# A nanobody against a Providencia helix-turn-helix protein

Our target was a DNA-binding helix-turn-helix protein from Providencia. The site lay mainly along a helical stretch, with acidic residues at one end followed by hydrophobic side chains interspersed with polar ones.

Target sequence: MHTMIEIDDKNPSSKKGITIYTKAVGYEIYLLRKRRLLSGKELANLLNISQQQVSRYERGICNITIDMLIQVLNVLKMPIQDFLDRAIIRVSIMKFKLNSIGSKDISLLKNNFVK

Starting nanobody: QVQLVESGGGLVQPGGSLRLSCAASGFTSPTSYNQVMGWFRQAPGQGLEAVAAITYSGRYTYYADSVKGRFTISRDNSKNTLYLQMNSLRAEDTAVYYCAAATFNFAGGGNDPVYWGQGTLVTVSS

Numbering is sequential along each chain and follows no antibody scheme. The structures and binding effects, however plausible, were computed and never measured.

At the start, the binder's CDR2 loop faced target Asp82, Asp85 and Ile89, while CDR3 and the framework surrounded target Phe96. Each variant was made from the best design so far, the working design.

## 1. Serine in place of Thr31

This CDR1 mutation was predicted to be neutral for binding. Neither side chain made steady contact with the target, so the lost methyl group probably had little to contribute. Thr31 stayed.

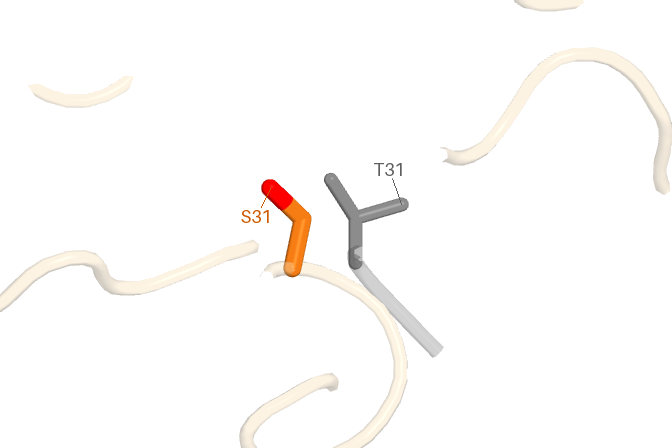
Serine (orange) in place of Thr31 (gray), with no target residue (blue elsewhere) close enough to draw. Here and below, any dashes link polar atoms that lie close in one sampled model; a bond that most other predictions lack is treated as absent in the text.

## 2. Threonine in place of Tyr60

Threonine here in CDR2 gave a better predicted binder and entered the working design. Tyrosine had hydrogen-bonded to target Asp82 and rested against Asp82 and Asp85. Threonine bonded to Asp85 instead and lay against Asp85 and Ile89. Its hydroxyl and methyl groups plausibly suited this boundary between acidic and hydrophobic surface, even though binder Arg59 lost its salt bridge to Asp82.

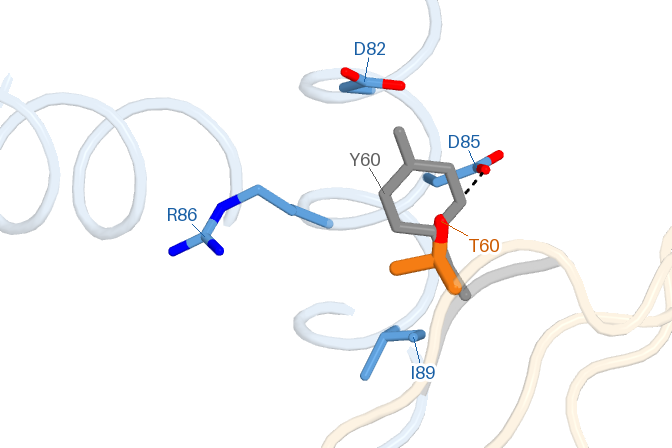
Threonine in place of Tyr60, with target Asp82, Asp85, Arg86 and Ile89.

## 3. Serine in place of Asp112

Compared with the working design, this CDR3 variant showed essentially no change in predicted affinity. A backbone hydrogen bond to target Lys95 gave way to hydrogen bonds with target Asp9 and Lys95. Such bonds compete with water, which may explain why they gained nothing. Asp112 stayed.

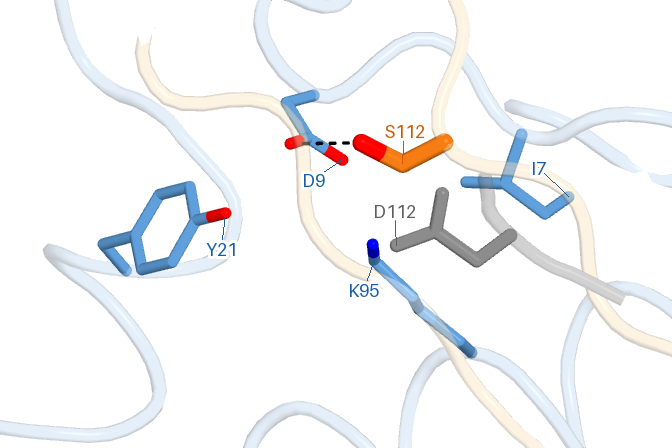
Serine in place of Asp112, with target Ile7, Asp9, Tyr21 and Lys95.

## 4. Tyrosine in place of Gln35, isoleucine in place of Thr55

Modelled binding after these mutations was better than that of the working design, and both were carried forward. In CDR1, Gln35 had lacked a steady partner, whereas tyrosine reached target Ile88. In CDR2, isoleucine kept threonine's contacts with target Asp85 and Ile89. Binder Arg59 also gained contact with target Gln81, while binder Asp112 lost its bond to Lys95. Better covering of the target's isoleucines may explain the gain, but neither mutation was tested alone.

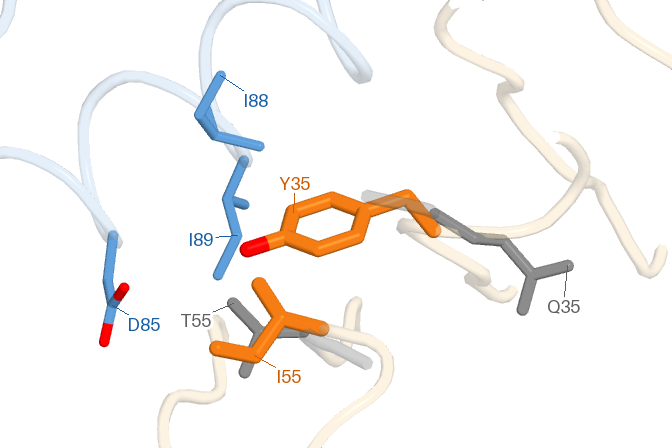
Tyrosine in place of Gln35 and isoleucine in place of Thr55, with target Asp85, Ile88 and Ile89.

## 5. Phenylalanine in place of Thr60

For this mutation, the computed verdict was unfavorable. The ring touched target Asp85, Arg86 and Ile89 but could not supply threonine's hydrogen bond to Asp85. Binder Arg59 regained its salt bridge to target Asp82, apparently too little compensation. Thr60 stayed.

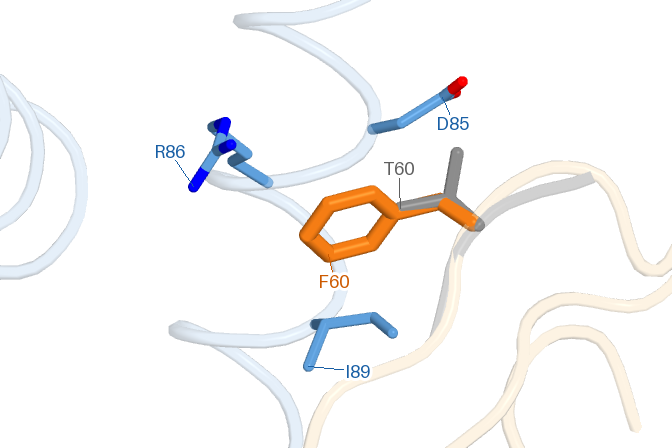
Phenylalanine in place of Thr60, with target Asp85, Arg86 and Ile89 and the old binder overlaid on the new pose.

## 6. Alanine in place of Val36

Weighed against the working design, this variant was predicted to bind worse. Valine in CDR1 had sat against target Ser92. Alanine only grazed Ser92 and Phe96, and the binder shifted, suggesting that valine's bulk helped seat it. Val36 stayed.

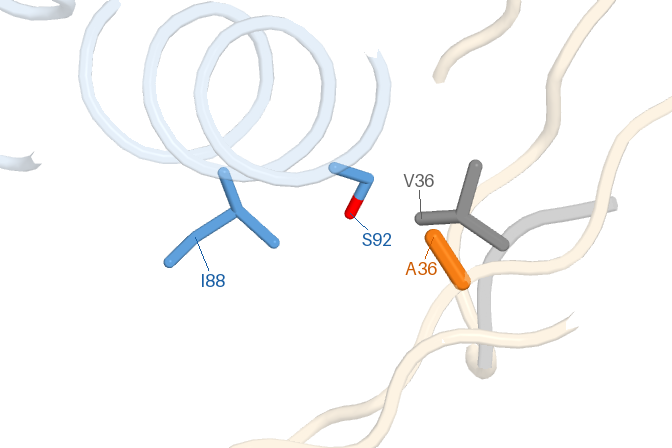
Alanine in place of Val36, with target Ile88 and Ser92.

## 7. Histidine in place of Arg59

The predicted effect was neutral. Arginine had touched target Gln81 and formed a salt bridge with Asp85, while histidine merely brushed Asp82 and Asp85. The bridge therefore seemed dispensable, though the working design kept Arg59.

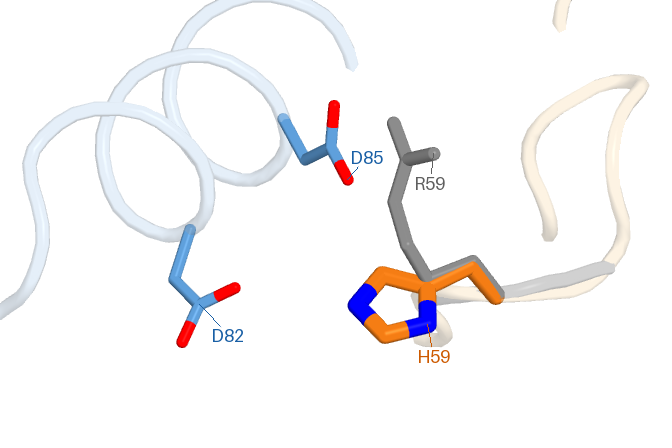
Histidine in place of Arg59, with target Asp82 and Asp85 and the old binder overlaid on the new pose.

## 8. Lysine in place of Ala53

Lysine here in CDR2 gave a far poorer predicted binder. Alanine had only just reached target Ile89, and with lysine the complex could not be modelled reliably. There may have been no room for a long, charged side chain, but we had no dependable contacts to check. Ala53 stayed.

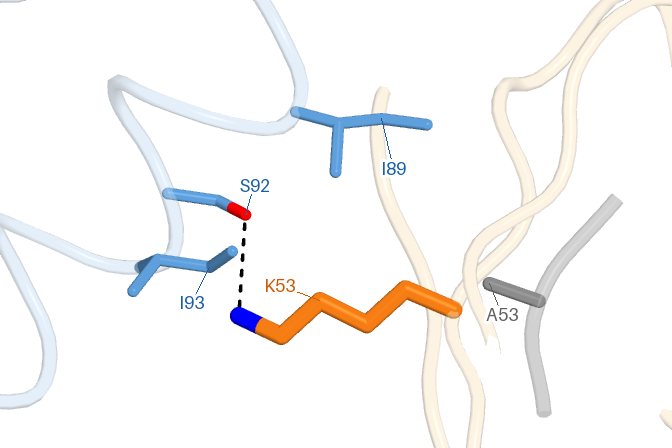
Lysine in place of Ala53, with target Ile89, Ser92 and Ile93.

## 9. Leucine in place of Val36, isoleucine in place of Asp112

Compared with the working design, this variant showed a large loss of predicted affinity and was dropped. Leucine kept target Ser92 and added Ile89. Isoleucine traded a faint contact with target Lys95 for faint ones with Ile5, Glu6, Ile7 and Tyr21. Meanwhile, binder Ala102, Phe104 and Val114 lost target Ser92, Val91 and Lys95, respectively. Either mutation could have unsettled CDR3.

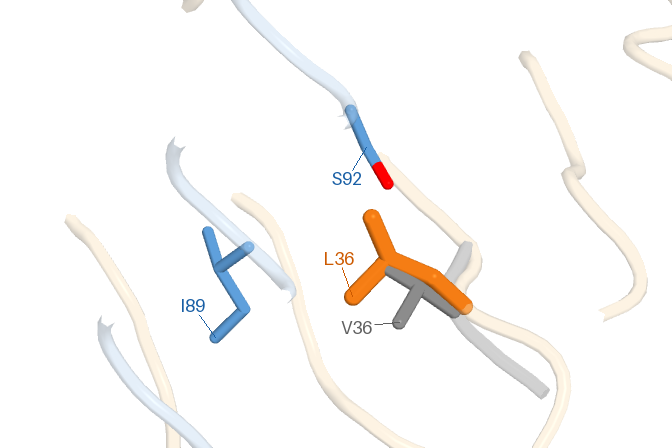
Leucine in place of Val36, with target Ile89 and Ser92 and the old binder overlaid on the new pose.

## 10. Isoleucine in place of Ala100

Modelled binding after this CDR3 mutation was better, and the variant became the working design. Both side chains met target Phe96, but the larger isoleucine probably covered its ring more fully. In the binder's framework, Phe40 also gained contact with target Ile93.

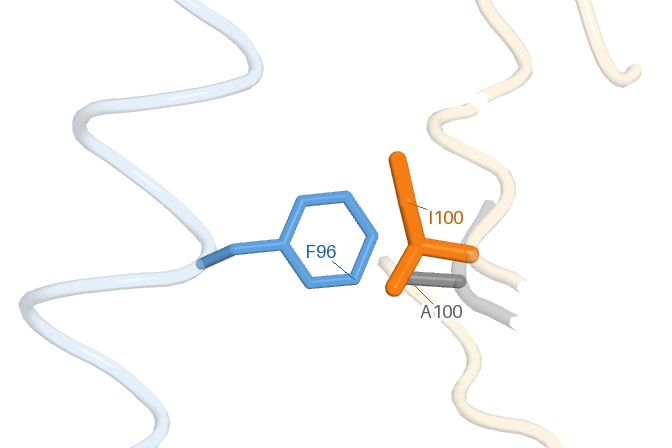
Isoleucine in place of Ala100, with target Phe96.

## 11. Glutamate in place of Val114

Here the computed verdict was strongly unfavorable. Valine in CDR3 had lain against target Lys95, Phe96 and Asn99. Glutamate kept the first two and hydrogen-bonded to Asn99, but the binder moved. Its Trp116 lost a hydrogen bond to Asn99, its Ala102 left Ser92, and its Phe104 exchanged target Val91 for Tyr21. A charge beside Phe96 was probably poorly tolerated. Val114 stayed.

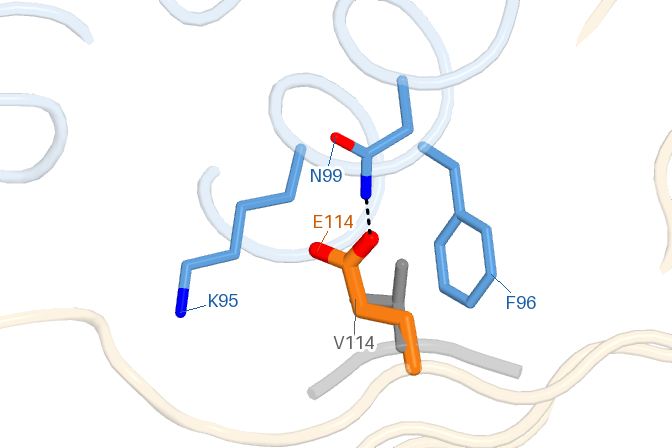
Glutamate in place of Val114, with target Lys95, Phe96 and Asn99.

## 12. Histidine in place of Thr60

Set against the working design, this variant was predicted to bind worse. Histidine hydrogen-bonded to both target Asp82 and Asp85 but gave up Ile89. The added polar contact apparently could not replace the hydrophobic one, and Thr60 stayed.

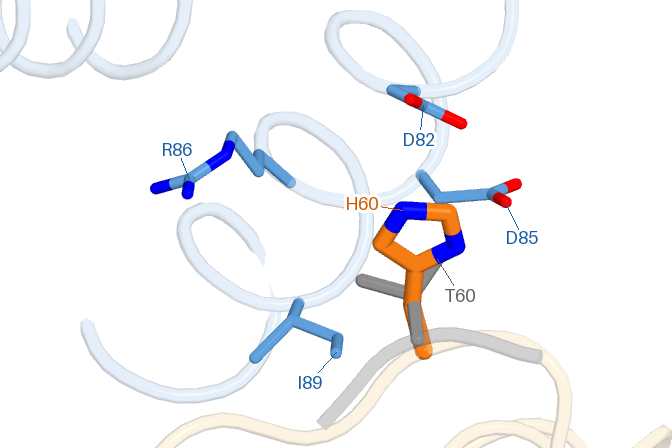
Histidine in place of Thr60, with target Asp82, Asp85, Arg86 and Ile89.

## 13. Threonine in place of Val36, arginine in place of Thr60

The predicted effect was strongly unfavorable, and neither mutation was kept. Threonine added a hydrogen bond to target Ser92 and contact with Phe96. Arginine lost position 60's hydrogen bond to target Asp85 and brought its positive charge near target Arg86. The binder shifted and formed some new contacts, but its Tyr35 left target Ile88, and its Phe40 and Ala50 left Ile93. Repulsion was a plausible cause, although the two mutations could not be separated.

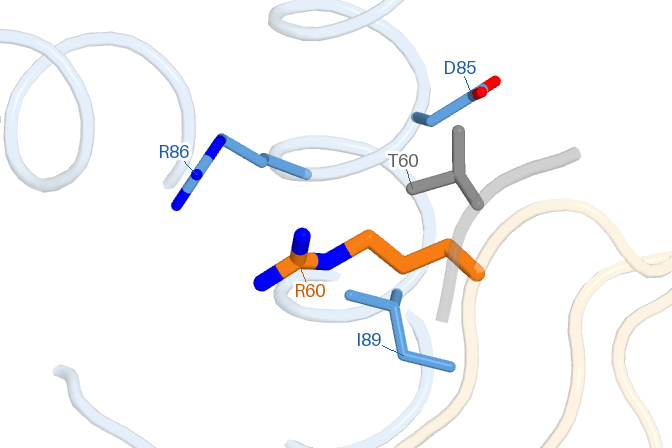
Arginine in place of Thr60, with target Asp85, Arg86 and Ile89.

## 14. Histidine in place of Tyr115

Histidine at this CDR3 position gave a poorer predicted binder. Both residues only skimmed target Phe96, so the contacts did not explain the loss. Tyr115 stayed.

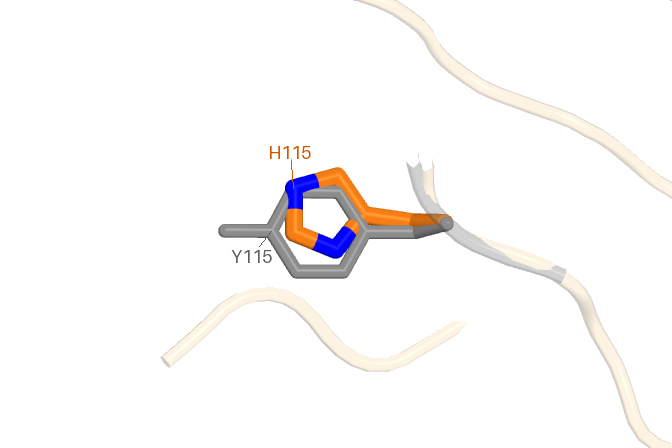
Histidine in place of Tyr115, with the old binder overlaid on the new pose and no target residue close enough to draw.

## 15. Glycine in place of Ala102

Compared with the working design, this variant lost predicted affinity. Alanine had rested on target Ser92, whereas glycine only grazed Phe96. Despite new contacts elsewhere, binder Phe40 and Ala50 lost target Ile93, and binder Trp116 lost Phe96. Removing the methyl group may have left a gap or loosened CDR3. Ala102 stayed.

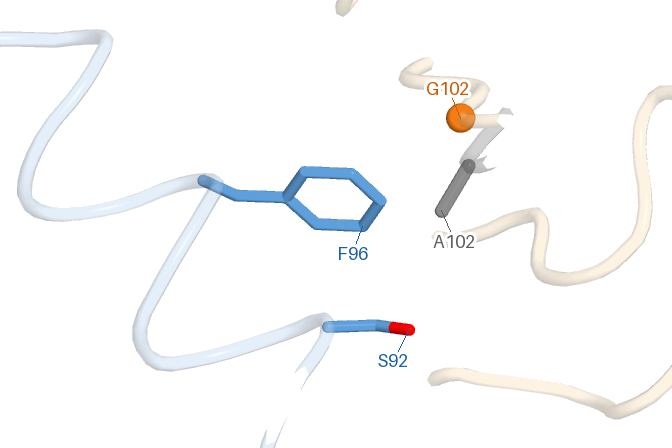
Glycine in place of Ala102, with target Ser92 and Phe96.

## 16. Leucine in place of Phe104

Modelled binding after this mutation was worse than that of the working design. Phenylalanine had spanned target Ile88 and Val91, while leucine held only Ile88. Binder Ala102 also lost Ser92, although binder Leu48 gained a backbone hydrogen bond to target Lys97. The ring's reach seemed to matter, and Phe104 stayed.

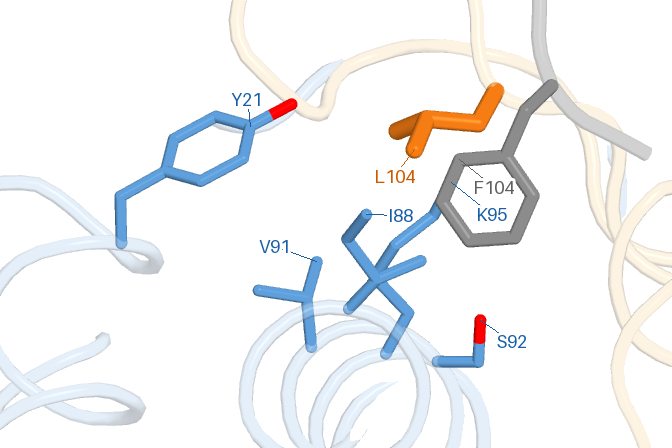
Leucine in place of Phe104, with target Tyr21, Ile88, Val91, Ser92 and Lys95.

## What this target wants from a binder

The best design carried Tyr35, Ile55, Thr60 and Ile100. It was predicted to bind far better than the start, with a confidently modelled interface.

Final sequence: QVQLVESGGGLVQPGGSLRLSCAASGFTSPTSYNYVMGWFRQAPGQGLEAVAAIIYSGRTTYYADSVKGRFTISRDNSKNTLYLQMNSLRAEDTAVYYCIAATFNFAGGGNDPVYWGQGTLVTVSS

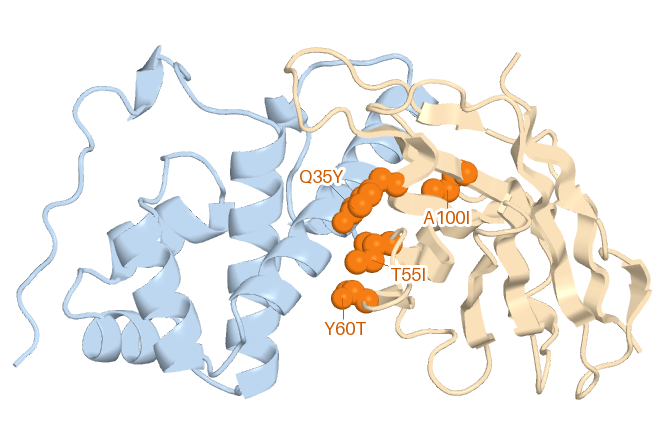
The final complex, with the target pale blue, the binder pale orange and the side chains that differ from the start as orange spheres.

The predictions favored hydrophobic cover along the helix. Binder Phe40, Ile100, Val114 and Trp116 surrounded target Phe96, and aromatic Phe104 spanned target Ile88 and Val91. Binder Tyr35 and Ile55, favored as a pair, met Ile88 and Ile89. Opposite target Ser92, the preference was for the compact, nonpolar Val36 and Ala102. At binder position 60 it was threonine, the only residue tried that both hydrogen-bonded to Asp85 and lay against Ile89.

The predictions argued against bulky residues at binder position 60, lysine at 53, glutamate at 114, histidine at 115, and smaller side chains at 36, 102 or 104. Overall, they favored a close fit more consistently than extra hydrogen bonds or salt bridges.